Designing a minibinder against an XRE family transcriptional regulator

The target, an XRE family transcriptional regulator from Actinomycetota, or possibly one domain of it: MRAKDPELVALGARVRELRERVGKSQETLAHDSDELHWTYVGQIERGLRNVTFKNLRRLARGLEVDVAELFRPVGTPVRSPTDDAALKG

The starting binder, 90 residues long: SKLKRLLKAAAEASGESVEEIEKELNKVLAENEDEEDDDEGPEEYYENAMQAIKYLKSLKKAGKLGLISPETLKSFMLLQMKNAKKADQQ

The site on the target has a hydrophobic part and a polar part. Target Phe53, Leu56, Val67, Ala68 and Phe71 form a nonpolar surface that meets the binder's third and fourth helices and the loop between them. Nearby, the target loop from Leu48 to Thr52 offers backbone hydrogen bonds and the positive charge of Arg49 to an acidic binder loop, residues 34 to 40.

All structures and effects on binding described here are computed, not measured. Each variant is made from the running best and compared with it, and substitutions always refer to the binder.

1. Glu40Tyr and Ala52Gly are made together. Glu40, in the acidic loop, forms a salt bridge with target Lys54, and Ala52, in helix 3, rests on target Phe53. The prediction for this pair is a probable loss in affinity, so the starting design stays. The tyrosine lies against target Thr52 without replacing the salt bridge, glycine scarcely reaches target Phe53, and neighbouring loop hydrogen bonds disappear. Either substitution could be responsible.

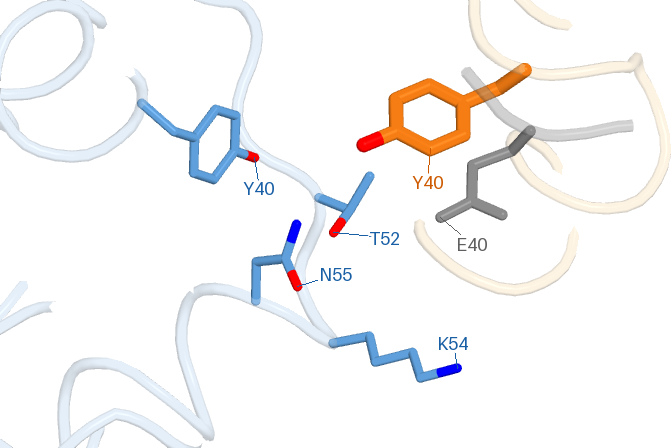
Glu40Tyr near target Thr52 and Lys54, with the old side chain gray, the new one orange and target residues blue. In every panel, a dashed line is a polar contact in that particular model; the text goes by what most predictions agree on, which may be fewer bonds.

2. This variant combines Asp37Thr, Ala52Leu, Ile68Arg and Leu79Ser. Asp37 bonds through its backbone to target Arg49, and Ala52 meets target Phe53. Ile68 covers target Ala68, Phe71 and Arg72, while Leu79 touches target Asp5, Leu8 and Asn50. Modelled engagement likely fades, and the variant is dropped. Thr37 and Leu52 keep their partners, but Arg68 moves to target Pro73 and Ser79 only hydrogen-bonds to target Asn50. Lost hydrophobic packing is a plausible cause.

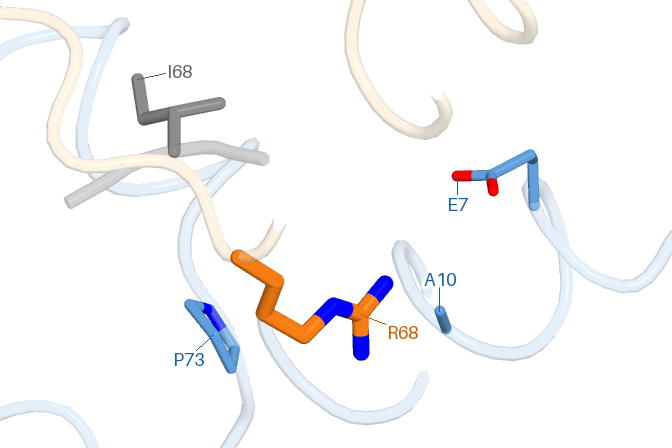
Ile68Arg near target Glu7, Ala10 and Pro73, with the old binder laid onto the new pose.

3. Lys64Asp reverses the charge of a loop residue that grazes target Arg72. Swapping it in is expected to leave an equally good binder, and it is not kept. Asp64 finds no lasting partner, and some acidic-loop hydrogen bonds lapse. The position seems too peripheral to exploit the arginine's charge.

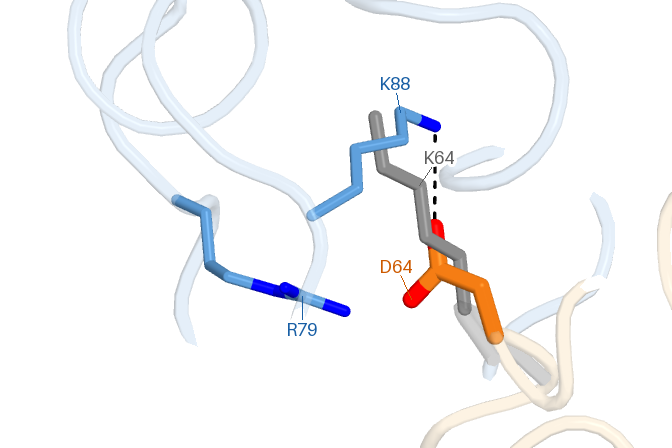
Lys64Asp with target Arg79 and Lys88.

4. Ser75His enlarges a helix 4 residue that sits against target Glu7. The computed result is probably a gain in affinity, and this becomes the running best. His75 still touches target Glu7 and also packs against and hydrogen-bonds to target Asp5. The imidazole ring probably suits this acidic patch because it offers a hydrogen-bond donor with more reach and surface than serine. Elsewhere, binder Tyr55 gains contact with target Phe71.

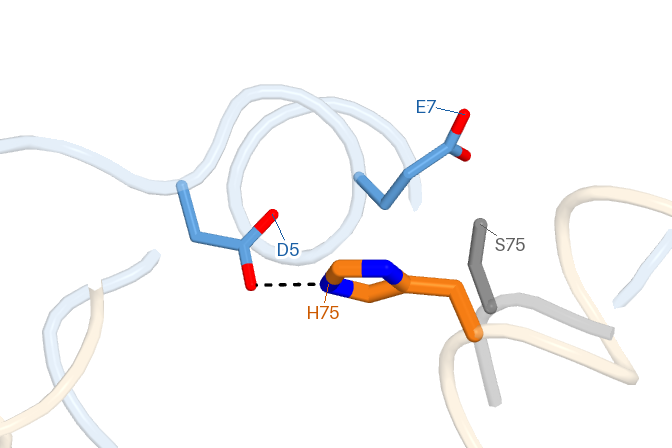
Ser75His with target Asp5 and Glu7.

5. Thr72Ile replaces a helix 4 residue that hydrogen-bonds to target Glu7 and leans on target Phe71. Predicted engagement likely remains steady, and the running best is unchanged. Isoleucine gives up the hydrogen bond but preserves the packing, which suggests that the threonine hydroxyl is dispensable.

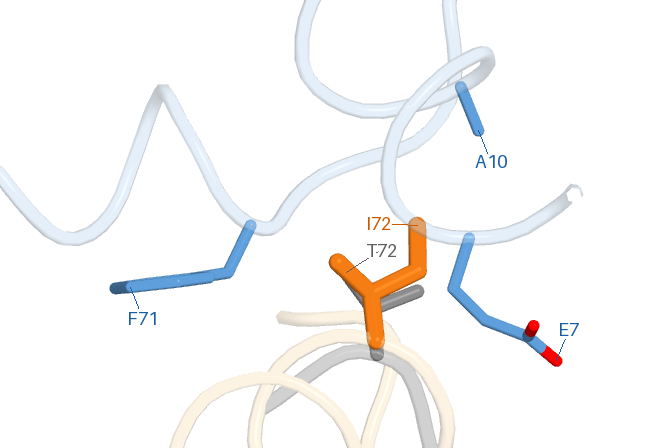
Thr72Ile with target Glu7, Ala10 and Phe71.

6. Gln80Tyr alters a helix 4 residue that hydrogen-bonds to the backbone of target Val51 and Phe53 and touches Thr52 between them. The exchange is predicted to give a weaker binder and is discarded. Tyrosine keeps those bonds and adds packing, but binder Phe76 loses target Phe53 and Leu56. The larger ring may gain its contacts at its neighbour's expense.

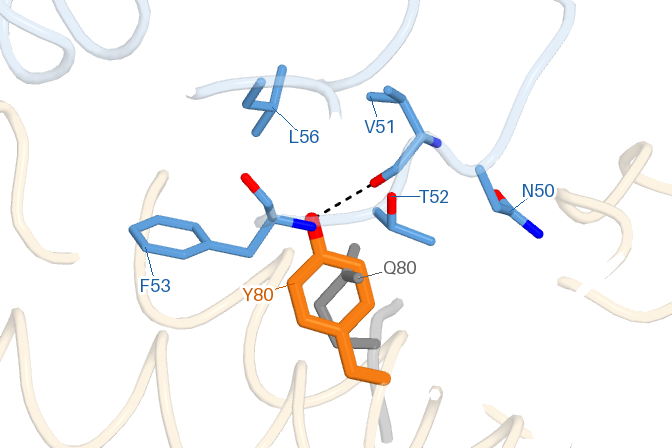
Gln80Tyr with target Val51, Thr52, Phe53 and Leu56.

7. Glu31Gly, Asp38Ile, Ser69Leu and His75Lys come together. Glu31 has no steady partner, whereas Asp38 forms a salt bridge with target Arg49 and hydrogen bonds with target Tyr40, Thr52 and Asn55. Ser69 pairs backbones with target Phe71, and His75 meets target Asp5 and Glu7. The prediction is probably a large loss in affinity, and nothing is kept. The binder cannot be placed reliably on the target, so contacts cannot identify the cause.

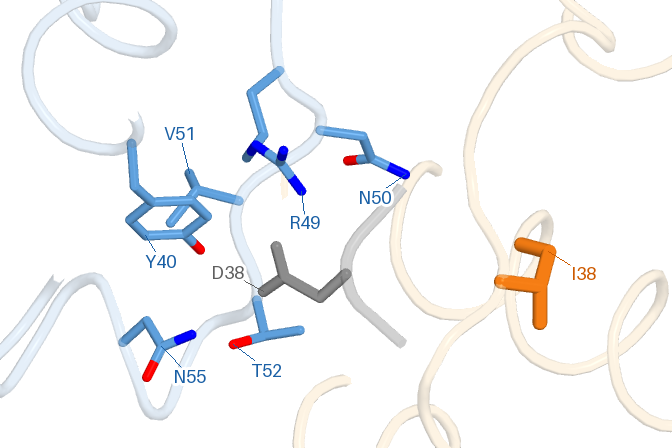
Asp38Ile near target Tyr40, Arg49, Thr52 and Asn55, with the variant laid onto the earlier design's pose.

8. Asp38Asn removes the charge from the loop residue that links target Tyr40, Arg49, Thr52 and Asn55. Engagement in the model likely holds steady, and the running best stands. Asn38 makes no stable contact, but binder Asp37 picks up target Tyr40 and the Thr52 backbone. The neighbouring aspartate appears to compensate.

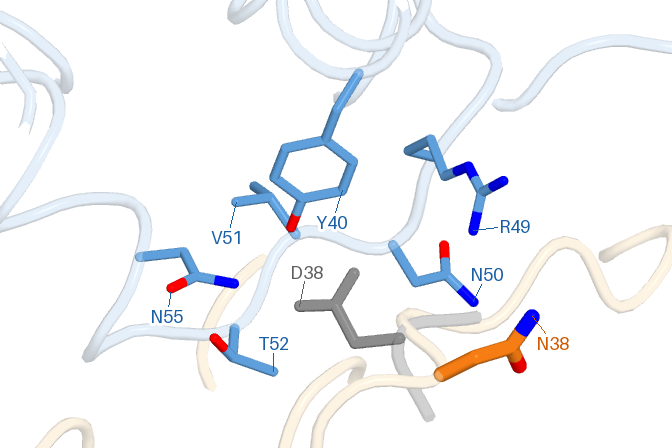
Asp38Asn with target Tyr40, Arg49, Thr52 and Asn55.

9. Leu79Ala and Asn83Glu both lie in helix 4. Leu79 packs against target Leu8 and Asn50, and Asn83 hydrogen-bonds to that same asparagine. Swapping in the pair is expected to leave a much weaker binder, so both are dropped. No dependable arrangement of the complex emerges. The smaller nonpolar side chain, the added charge or both may be to blame.

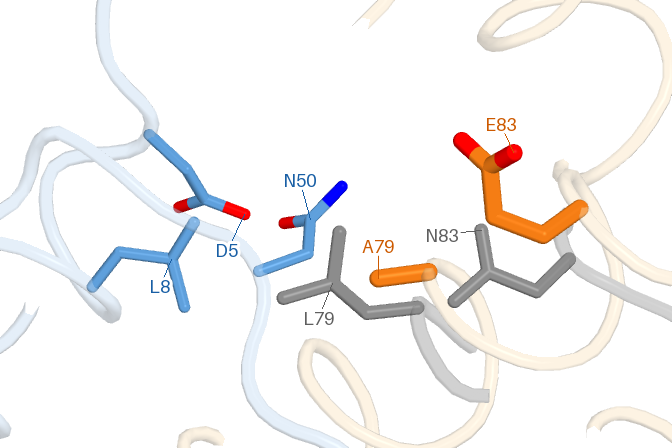
Leu79Ala and Asn83Glu with target Asp5, Leu8 and Asn50.

10. This variant carries Glu35Ile, Glu36Thr, Ile68Leu and Leu79Ser. Glu35 and Leu79 touch target Leu8, Glu36 pairs backbones with target Leu48 and Asn50, and Ile68 covers target Ala68, Phe71 and Arg72. Computed engagement likely fades, and the variant is set aside. Leu68 keeps the same partners, but Ser79 loses the leucine's packing. Ile35 takes over the backbone pairing and Thr36 bonds to target Arg49, as though the loop had slipped by a residue. Either disturbance could contribute.

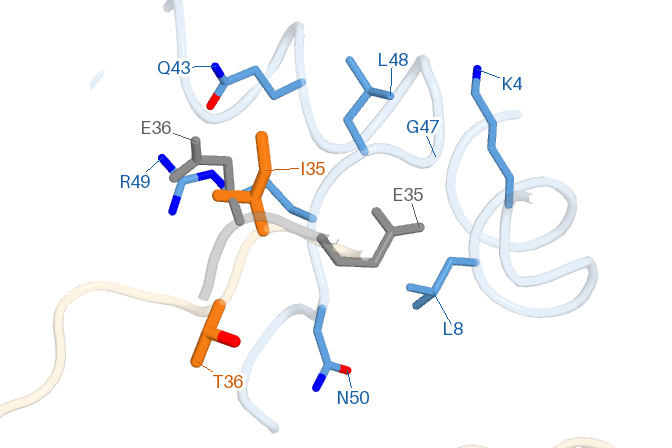
Glu35Ile and Glu36Thr with target Leu8, Leu48, Arg49 and Asn50.

11. Glu35Asp and Glu36Asp accompany His75Arg and Gln80Phe. The glutamates touch target Leu8 and the target's Leu48 to Asn50 stretch, respectively. His75 bonds to target Asp5, and Gln80 to the backbone of target Val51 and Phe53. The model points to a probable loss in affinity, and none is retained. The binder shifts, and the shortened loop residues largely let go. Arg75 forms a salt bridge with target Asp5 and Phe80 packs broadly, but these gains apparently fail to repay the lost hydrogen bonds.

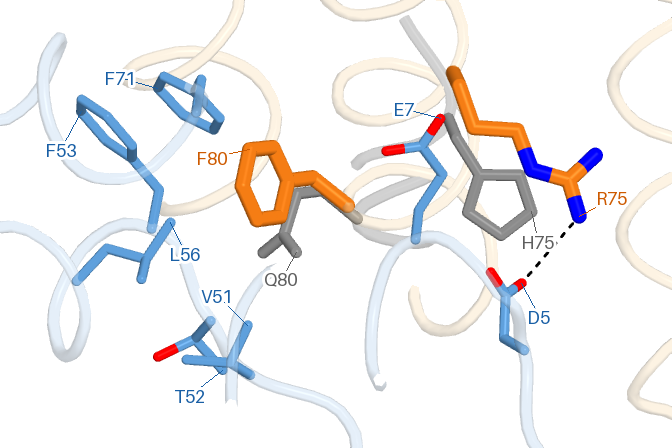
Gln80Phe and His75Arg with target Asp5, Glu7, Val51, Phe53 and Phe71.

12. Ala52Gln, Thr72Arg, Phe76Val and Leu79Val are combined. Ala52 grazes target Phe53, Thr72 meets target Glu7 and Phe71, and Leu79 touches target Leu8 and Asn50. Phe76 nestles among target Leu11, Val51, Phe53, Leu56 and Phe71. The set is predicted to leave a weaker binder and is rejected. Gln52 and Arg72 add packing, but Val76 reaches only target Phe71, and Val79 only target Asn50. The valines probably leave the hydrophobic surface poorly filled.

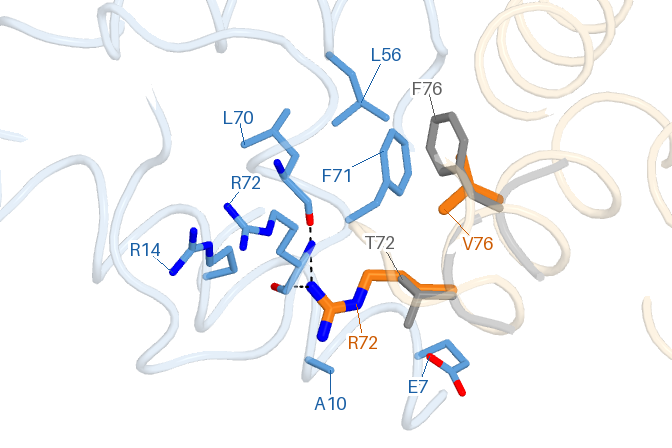
Thr72Arg and Phe76Val with target Ala10, Leu56, Leu70, Phe71 and Arg72.

13. Ile68Trp enlarges the loop residue lying on target Ala68, Phe71 and Arg72. Here the prediction is probably a large loss in affinity, so isoleucine stays. Tryptophan touches the same residues, but binder Tyr55 loses target Phe71 and binder Leu67 loses its backbone bond to target Arg72. The bulky indole may push its neighbours off the surface.

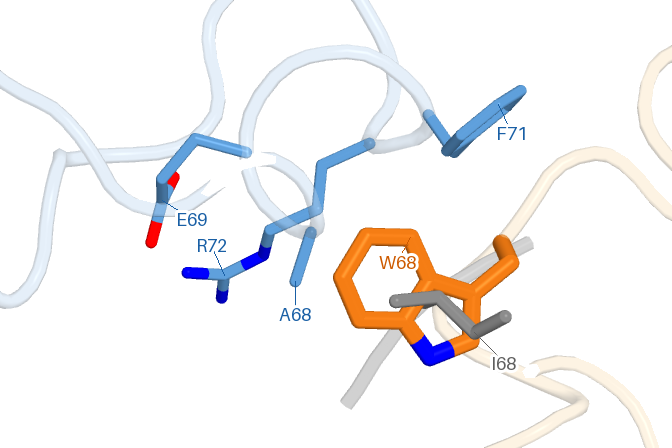
Ile68Trp with target Ala68, Glu69, Phe71 and Arg72.

14. Glu35Asp and Glu36Asp are now joined by Leu67Lys and Phe76Met. The glutamates meet target Leu8 and the target loop around Arg49, Leu67 bonds through its backbone to target Arg72, and Phe76 occupies the hydrophobic centre. Predicted engagement likely fades sharply, and the running best stands. The modelled complex is too uncertain to read contacts from. Losing the central aromatic ring is a possible cause, though it is not isolated here.

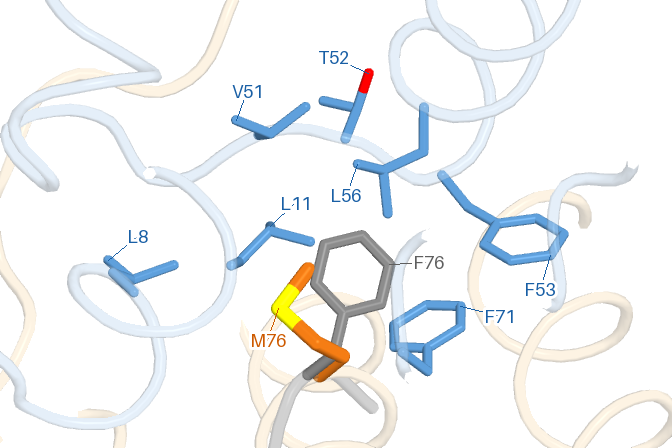
Phe76Met with target Leu11, Val51, Phe53, Leu56 and Phe71.

15. Asp38His puts a ring in place of the carboxylate held by target Tyr40, Arg49, Thr52 and Asn55. The swap is expected to leave about as good a binder and is not adopted. His38 has no lasting contact, while binder Asp37 bonds to target Tyr40 and Asn55. As in variant 8, the loop seems able to use its spare aspartate.

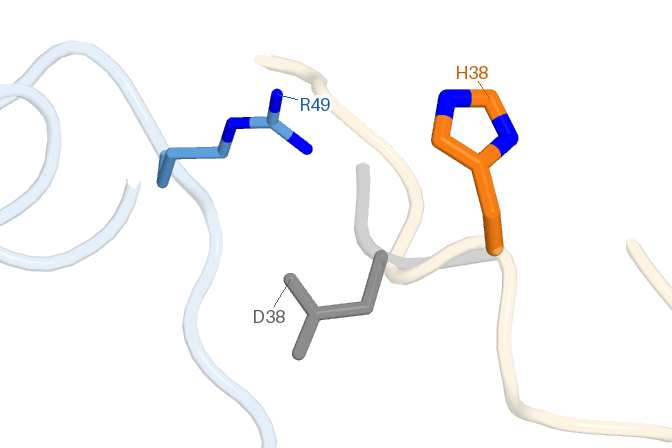
Asp38His near target Arg49, with the old binder laid onto the new pose.

16. This variant contains Asn32Met, Leu67Met, Leu73Ile and Lys82Glu. Asn32 hydrogen-bonds to target Asp5, and the Leu67 backbone to target Arg72. In helix 4, Leu73 touches target Phe71 and Lys82 skims target Asn50. The computed outcome is probably a large loss in affinity, and all are dropped. Met67 gains packing and Glu82 bonds to target Asn50, but Met32 leaves target Asp5, Ile73 leaves target Phe71 and the acidic loop loosens. The binder shifts, which may cost more than the new contacts return.

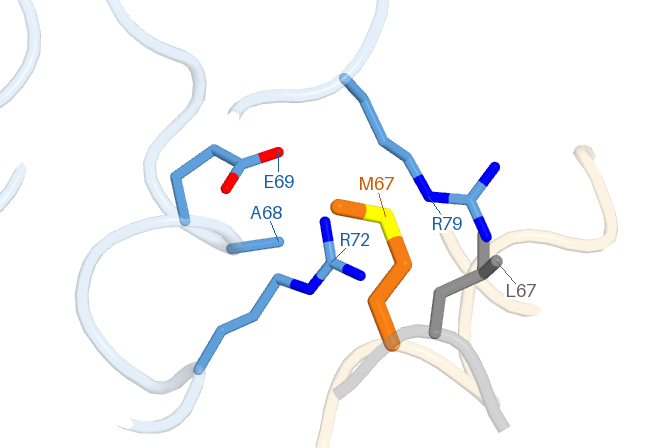
Leu67Met with target Ala68, Glu69, Arg72 and Arg79.

17. Glu35Asp is paired with Thr72Ile. Glu35 rests on target Leu8, and Thr72 contacts target Glu7 and Phe71. Modelled engagement likely intensifies, making this the running best. Asp35 only brushes target Asn50, while Ile72 spreads across target Phe71, Arg72 and Pro73. Because Thr72Ile alone changes little, the gain seems to need Glu35Asp, by itself or in combination. Withdrawing a carboxylate from the nonpolar target Leu8 might help, but the contacts do not settle it.

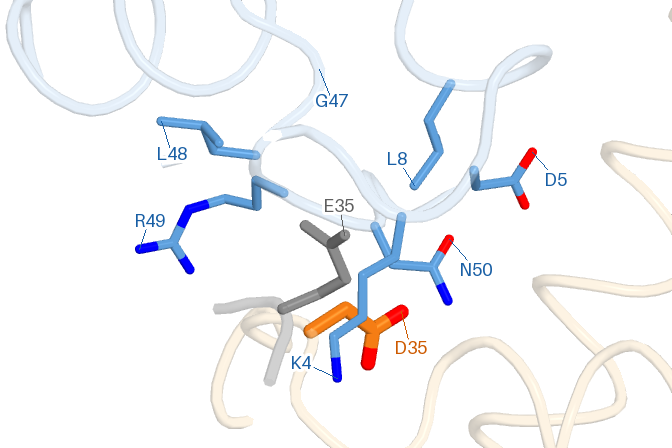
Glu35Asp with target Asp5, Leu8, Arg49 and Asn50.

18. Lys2Arg, Asp35Ala, Tyr55Phe and Leu56Tyr are made together. Lys2 and Leu56 have no steady target contact, Asp35 brushes target Asn50, and Tyr55, in helix 3, lies on target Phe53, Val67 and Phe71. Swapping these in is predicted to give a stronger binder, which becomes the running best. Arg2 and Tyr56 remain without partners, Ala35 skims the target loop, and Phe55 adds target Ala68. A ring without a hydroxyl may suit this nonpolar patch, although no substitution can be credited alone. Binder Glu36 also gains a bond to target Gln43, while binder Glu40 loses its salt bridge.

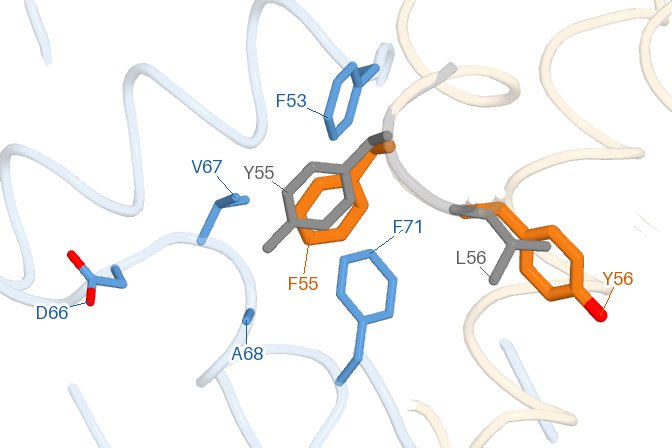
Tyr55Phe and Leu56Tyr with target Phe53, Val67, Ala68 and Phe71.

19. Ala35Leu, Asp38Glu, Glu40His and Asn48Glu are combined. Ala35 skims the target loop, Asp38 holds target Tyr40, Arg49 and Asn55, and Glu40 touches target Thr52. Asn48, in helix 3, bonds to the backbone of target Phe53 and Lys54. The prediction is probably a large loss in affinity, and the variant is discarded. Leu35 gains packing and Glu48 keeps the backbone bonds, while Glu38 lacks the salt bridge to target Arg49 and His40 hardly reaches target Thr52. These modest changes do not explain so large a drop.

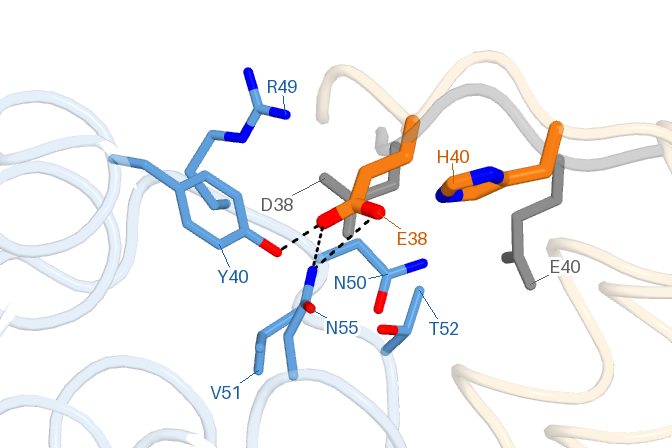
Asp38Glu and Glu40His with target Tyr40, Arg49, Thr52 and Asn55.

The overall best is variant 18, which is predicted to bind far better than the starting design and has a confidently modelled interface. Relative to the start, it carries Lys2Arg, Glu35Ala, Tyr55Phe, Leu56Tyr, Thr72Ile and Ser75His.

Its sequence: SRLKRLLKAAAEASGESVEEIEKELNKVLAENEDAEDDDEGPEEYYENAMQAIKFYKSLKKAGKLGLISPEILKHFMLLQMKNAKKADQQ

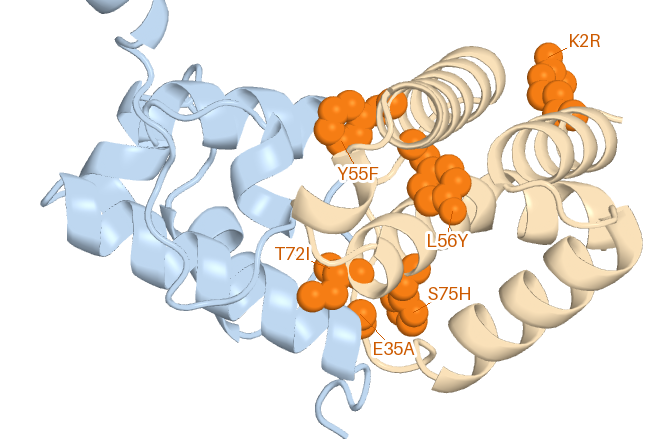
The final complex, with the target pale blue, the binder pale orange and side chains that differ from the start as orange spheres.

Against this target, the predictions favor closely fitted nonpolar side chains over target Phe53 and Phe71: phenylalanine at binder positions 55 and 76, and isoleucine at 68. At the polar edges they favor histidine at 75, facing target Asp5 and Glu7, which is the only gain traced to a lone substitution. Binder Asn48 and Gln80 supply amides that bond to the target backbone around Phe53, and binder Glu36 pairs backbones with target Leu48 and Asn50. The acidic loop appears to need a carboxylate near target Tyr40, from either binder position 37 or 38. A small residue at binder position 35 does well alongside isoleucine at 72.

The predictions disfavor bulky aromatics at binder positions 68 and 80, even when the new ring keeps the old contacts. Every variant that replaces binder Phe76, shrinks Leu79 or shortens Glu36 also fares worse, though always alongside other substitutions, so those residues are best left as they are.